# Shaping a minibinder against L-rhamnose mutarotase

The binder covers a mixed surface on L-rhamnose mutarotase from Actinomycetes: a helical stretch rich in acidic side chains, a short strand, and the loop that follows it. Every structure and outcome here is an unverified prediction from a structural model, not a measurement.

Target sequence: MRVALHSVLKEGQESGYEREHATVPADLLESLGRAGITNWRIWRSGRHLFHLVDCEDFAATMAALDEDPVNHRWQEFIGAYVDHFETTAGSPVEGSAQMALGEVWELRAQAAQAGGDAG

Starting binder, 73 residues: SNEERIAYLEELLAILRRAIAETIFQINQLSRSPEGKTPEGKAEIERLHRIQRRLYRKKIKAYDELEAARAAQ

Predicted structure:
């Protein structure tokens, strides 16, 4: 599956965030792979970060990272740069699965529906 | 006993997970509100960030202790 996230940086932390993501720790890369992440891309516009995460099961991935000491240390560290993640939750929700953005439209899904009637 | 210690640490971690989720929610709500744009709101957001970082440090310590306790079984 592919998941979109939106996070917001603290004022003045844009360059530091980019520096820390130029090369992340090798143990973090291993943890992300163990959690089922197959790719992760991040774009920045001002203080706004847009993420695209490829994984099998985002809720299971976030639950695994929540229990991973390598991720705990990374979250404590990177918290100096990140103000928050946008969430769709109306109340406190355990885990990070609520941070997934709602998909509005996907070209391939629409094209597949048009082609599916041919079968 | 070691079993009681493991159960304690597992419960502590659950409490920390919920507390972190609460700080994520509060920071998000305040940052998106008009109140969050005021000097007072920005100061409160910074206070919540300090709490969240402290919670993560406690979580790191608790997981280290839990791993050690499980290895001793």
């Amino acid at each position: 599956m592919r998941v979109a996230l939106h996070s917001v940086l603290k004022e003045g932390q844009e360059s530091g965030y980019e520096r820390e993501h130029a090369t992340v720790p090798a143990d973090l890369l291993e943890s992300l792979g163990r959690a089922g992440i197959t790719n992760w891309r991040i774009w920045r516009s001002g203080r706004h970060l847009f993420h695209l995460v490829d994984c099998e099961d985002f809720a299971a991935t976030m639950a695994a990272l929540d229990e991973d000491p390598v991720n705990h240390r990374w979250q404590e560290f990177i918290g100096a740069y990140v103000d928050h993640f946008e969430t769709t939750a109306g109340s406190p929700v355990e885990g990070s699965a609520q941070m997934a953005l709602g998909e509005v439209w996907e070209l391939r899904a629409q094209a597949a529906q048009a082609g599916g009637d041919a079968g | 006993s070691n079993e009681e210690r493991i159960a304690y640490l597992e419960e502590l971690l659950a409490i920390l997970r919920r507390a972190i989720a609460e700080t994520i929610f509060q920071i998000n709500q305040l940052s998106r509100s008009p109140e969050g744009k005021t000097p007072e709101g920005k100061a409160e957001i910074e206070r919540l960030h300090r709490i969240q970082r402290r919670l993560y440090r406690k979580k790191i310590k608790a997981y280290d202790e839990l791993e050690a306790a499980r290895a001793a079984q």

The model cannot confidently place this starting design on the target. Each mutant is built on the running best and compared with it. Replacements are always in the binder.

## R57L

Q: What does R57L do in the binder's second helix?

A: It underperforms in silico, so the starting design remains the running best. Neither version has a reliable pose, leaving no contacts to explain the difference.

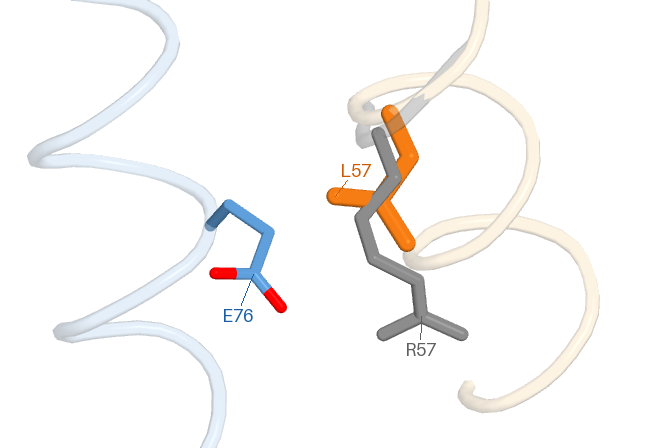
R57L near target E76, with the old side chain gray, the new one orange and target residues blue. The close-ups each come from a single predicted structure, whose polar contacts are dashed; only those that persist from model to model count as bonds in the text.

## I45M

Q: How does I45M, earlier in that helix, fare?

A: By the model, it is far more likely to bind, and it becomes the running best. The binder now has a confident pose, yet M45 only grazes target D83. So little contact does not explain the gain; flexible methionine may help indirectly.

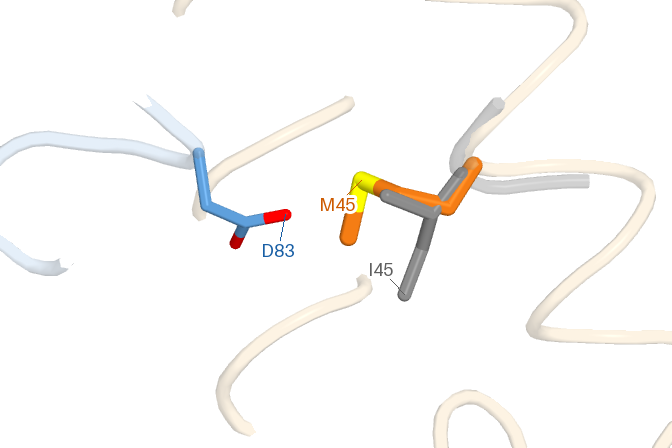
I45M near target D83.

## R53Y

Q: What comes of R53Y in the second helix?

A: This mutant is less likely to bind, by the model, and is dropped. R53 rests against target E76, near the similarly charged target K10. Tyrosine removes that charge pairing and adds a hydrogen bond to E76. However, contacts shift elsewhere: binder R17, N28 and S31 lose packing, perhaps outweighing gains at target E94 and H84.

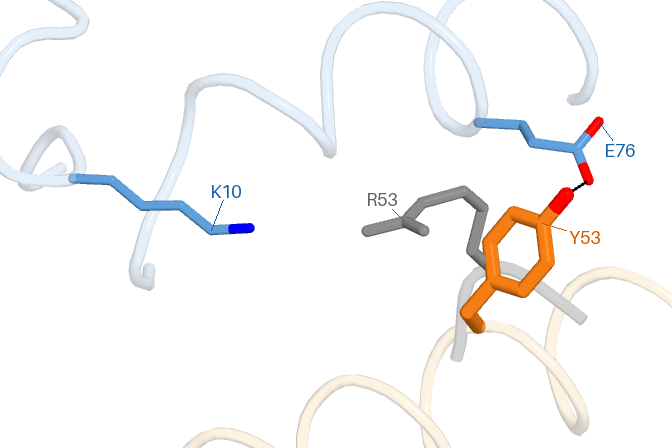
R53Y with target K10 and E76.

## H49W

Q: What happens with H49W, also in the second helix?

A: It underperforms badly in silico and is discarded. H49 nestles against target K10 and D83 and hydrogen-bonds to the D83 backbone. With tryptophan no dependable pose remains, possibly because the larger ring cannot reproduce that fit.

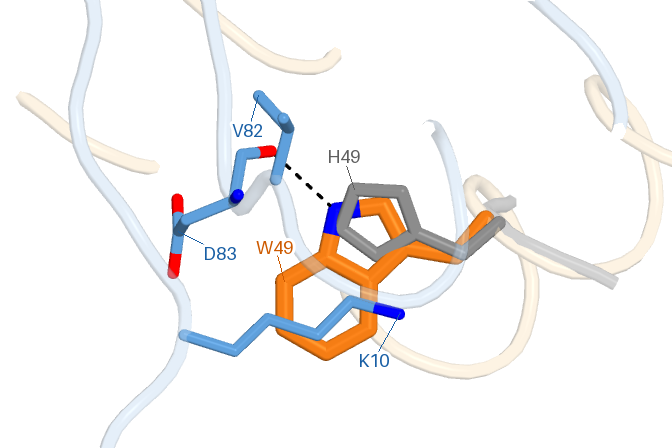
H49W with target K10, V82 and D83.

## R17Y

Q: How does R17Y in the first helix compare?

A: The model makes it much less likely to bind, so R17 stays. Arginine forms salt bridges with target D66 and E67, whereas the tyrosine mutant cannot be placed confidently. Positive charge probably suits this acidic patch.

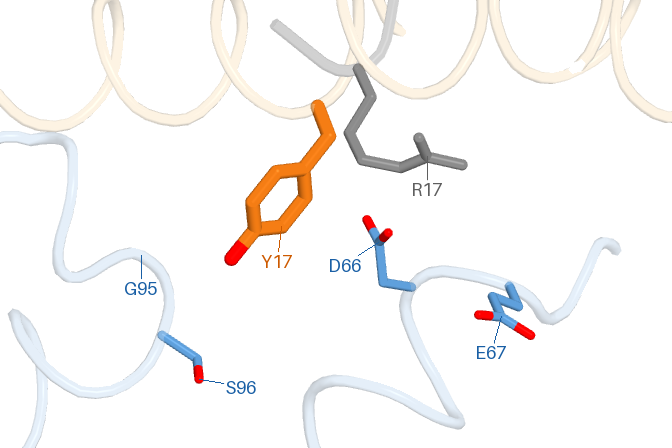
R17Y with target D66, E67, G95 and S96.

## H49Y

Q: What is the effect of H49Y?

A: It heavily underperforms the running best in silico and is set aside. The pose becomes uncertain again. Tyrosine is aromatic like histidine, but its polar group lies farther out, plausibly misplaced for the backbone of target D83.

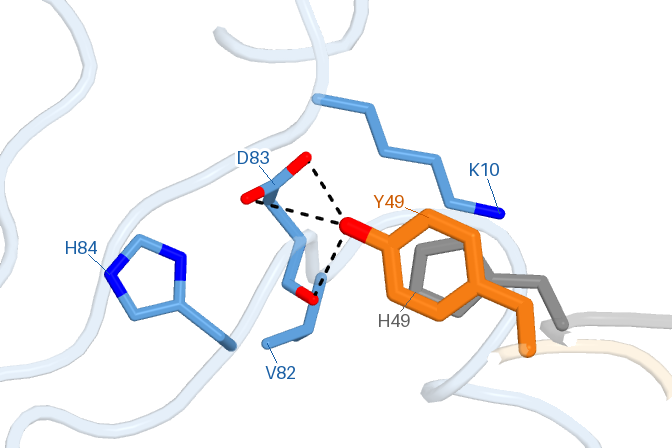
H49Y with target K10, V82, D83 and H84.

## H49Q

Q: And H49Q?

A: It is less likely to bind, by the model, so H49 stays. Glutamine keeps the hydrogen bond to the backbone of target D83 and adds another to that residue, but loses histidine's packing. The binder's first helix gains contacts while its R53 and Y56 slip off target E76. Hydrogen bonding seems to preserve the pose without fully replacing the ring.

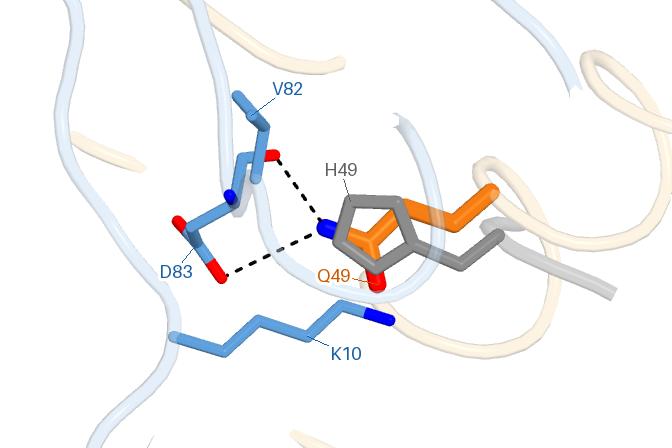
H49Q with target K10, V82 and D83.

## S31G

Q: What does S31G do, late in the first helix?

A: It strongly outperforms the running best in silico and takes its place. Serine packs against target H84, whereas glycine hydrogen-bonds to it through the binder's backbone. Binder I27, N28 and R32 gain packing on target H84, F85 and E86 respectively, although binder R17 and I60 lose some. Removing the side chain probably lets the helix approach the strand more closely.

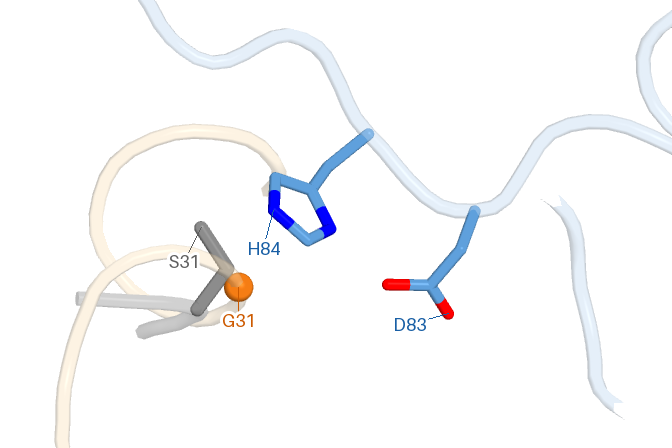
S31G with target D83 and H84.

## I24F

Q: How does I24F in the first helix turn out?

A: The model rates it less likely to bind, and I24 is retained. Isoleucine only brushes target M99, while phenylalanine packs against both F85 and M99. Binder R17 regains packing on target D66, but binder Y63 loses its hydrogen bond to the backbone of target E67. The added bulk may shift the binder unfavorably.

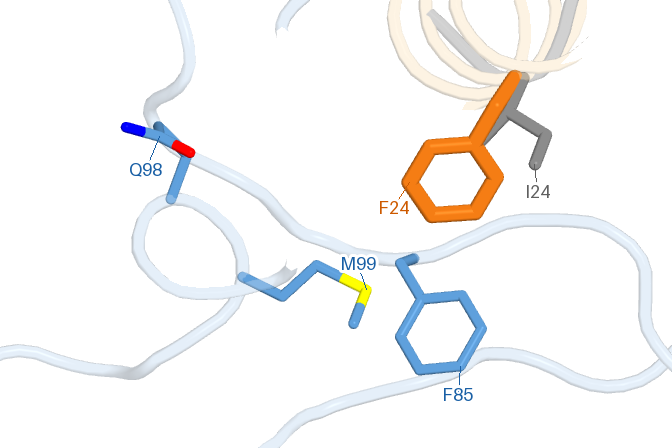
I24F with target F85, Q98 and M99.

## K59S

Q: What follows from K59S in the second helix?

A: Far more likely to bind by the model, this mutant becomes the running best. Lysine forms a salt bridge and a backbone hydrogen bond with target D66 and leans on target H72. Serine trades these for a hydrogen bond to H72, and binder R17 loses its salt bridge to target E67. The contacts hardly explain the gain, though a short side chain may fit better beside H72.

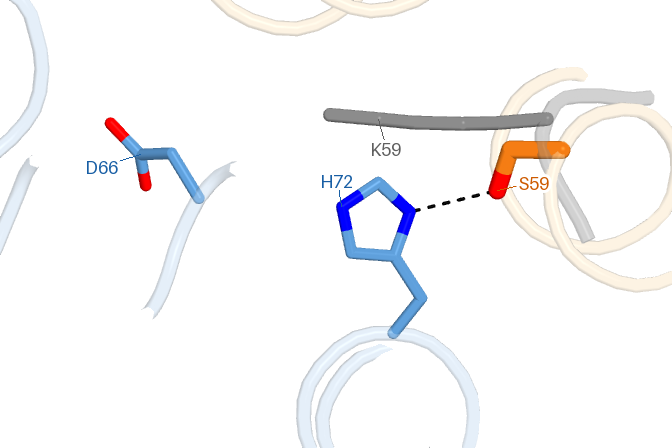
K59S with target D66 and H72.

## H49I

Q: What does H49I bring?

A: It underperforms by a wide margin in silico and is rejected. The confident pose disappears. Isoleucine's branched, nonpolar side chain cannot hydrogen-bond to the backbone of target D83, which probably contributes.

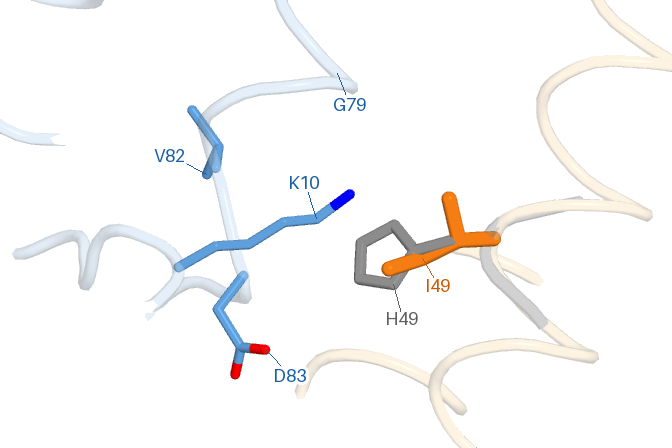
H49I laid onto the running best's pose, with target K10, G79, V82 and D83.

## F25M

Q: How does F25M in the first helix perform?

A: By the model, it is much less likely to bind, so F25 stays. Phenylalanine lies against target G90, S91 and P92; with methionine, the binder has no reliable placement. A flat ring probably suits this glycine- and proline-containing surface better than a flexible chain.

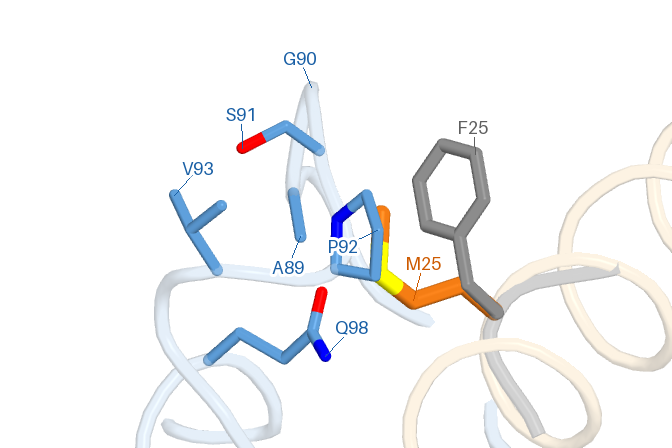
F25M laid onto the running best's pose, with target A89, G90, S91, P92, V93 and Q98.

## R32K

Q: What about R32K, also in the first helix?

A: It underperforms sharply in silico and is not kept. R32 packs against target E86 and hydrogen-bonds to the backbone of target T87. Lysine preserves the charge but not a confident pose, suggesting that arginine's reach and flat hydrogen-bonding tip matter.

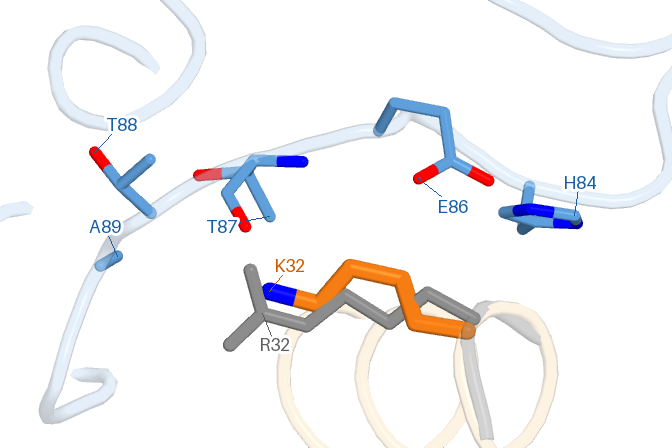
R32K laid onto the running best's pose, with target H84, E86, T87, T88 and A89.

## R57Y

Q: What is the result of R57Y?

A: The model finds it far less likely to bind, and R57 remains. Arginine packs against target E76 and forms a salt bridge with it, while tyrosine leaves the pose unresolved. Leucine also fared worse here, consistent with a preference for positive charge.

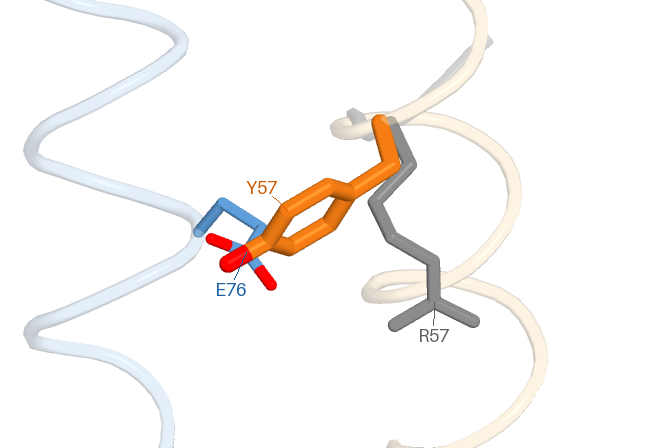
R57Y laid onto the running best's pose, with target E76.

## R5I

Q: What does R5I do near the binder's N-terminus?

A: It greatly underperforms in silico and is dropped. R5 has no lasting contact with the target, yet the mutant loses its confident pose. Interface contacts do not explain this; the binder's own fold may be affected.

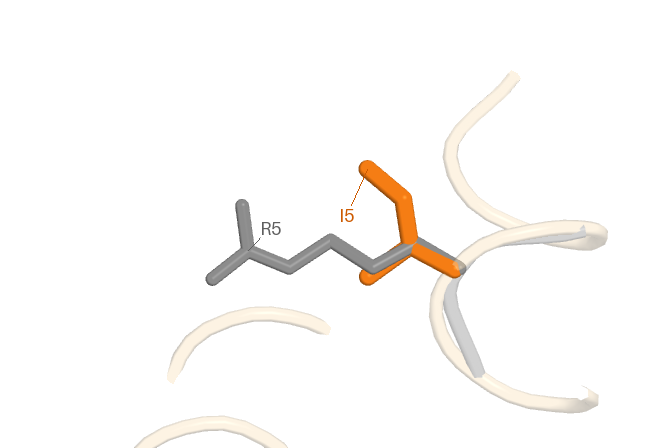
R5I laid onto the running best's pose, with no target residue close enough to draw.

## F25E

Q: How does F25E compare?

A: It is far less likely to bind, by the model, so the running best stands. Glutamate replaces the ring lying on target G90, S91 and P92 with a negative charge, and no trustworthy pose remains. Together with F25M, this suggests that the ring matters.

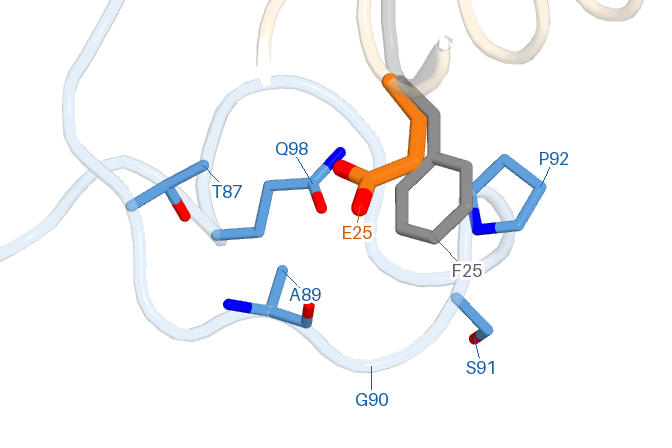
F25E laid onto the running best's pose, with target T87, A89, G90, S91, P92 and Q98.

## The resulting design

The overall best carries S31G+I45M+K59S. It far outperforms the start in silico and has a confidently predicted interface.

Final binder: SNEERIAYLEELLAILRRAIAETIFQINQLGRSPEGKTPEGKAEMERLHRIQRRLYRKSIKAYDELEAARAAQ

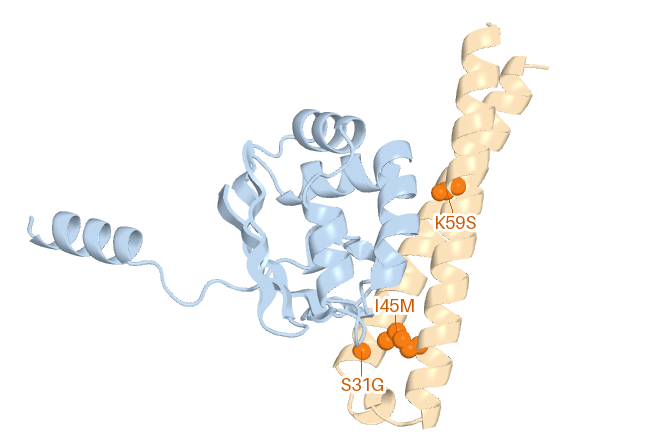
The whole final complex, with the target pale blue, the binder pale orange and side chains that differ from the start as orange spheres.

## What this target wants

Along the target's strand and loop, the predictions favor close, precise fits: binder F25 against G90–P92, G31 beside H84, R32 reaching the T87 backbone, and H49 against K10 and D83. Binder I27 and N28 add contacts with target H84, F85 and T87.

Along the target's helical stretch, they favor binder R17 by E67, R53 and R57 at E76, and a small, polar S59 beside H72. Binder Y56, I60 and Y63, never varied, supply aromatic and hydrophobic packing around target H72.

The predictions also favor keeping binder M45 and R5, despite little or no contact. They argue against extra bulk at binder position 24, losing the ring at 25, lysine at 32, replacing H49, and swapping the interface arginines for tyrosine. Extra local contacts alone do not make a better predicted design, so each replacement needs judging across the whole interface.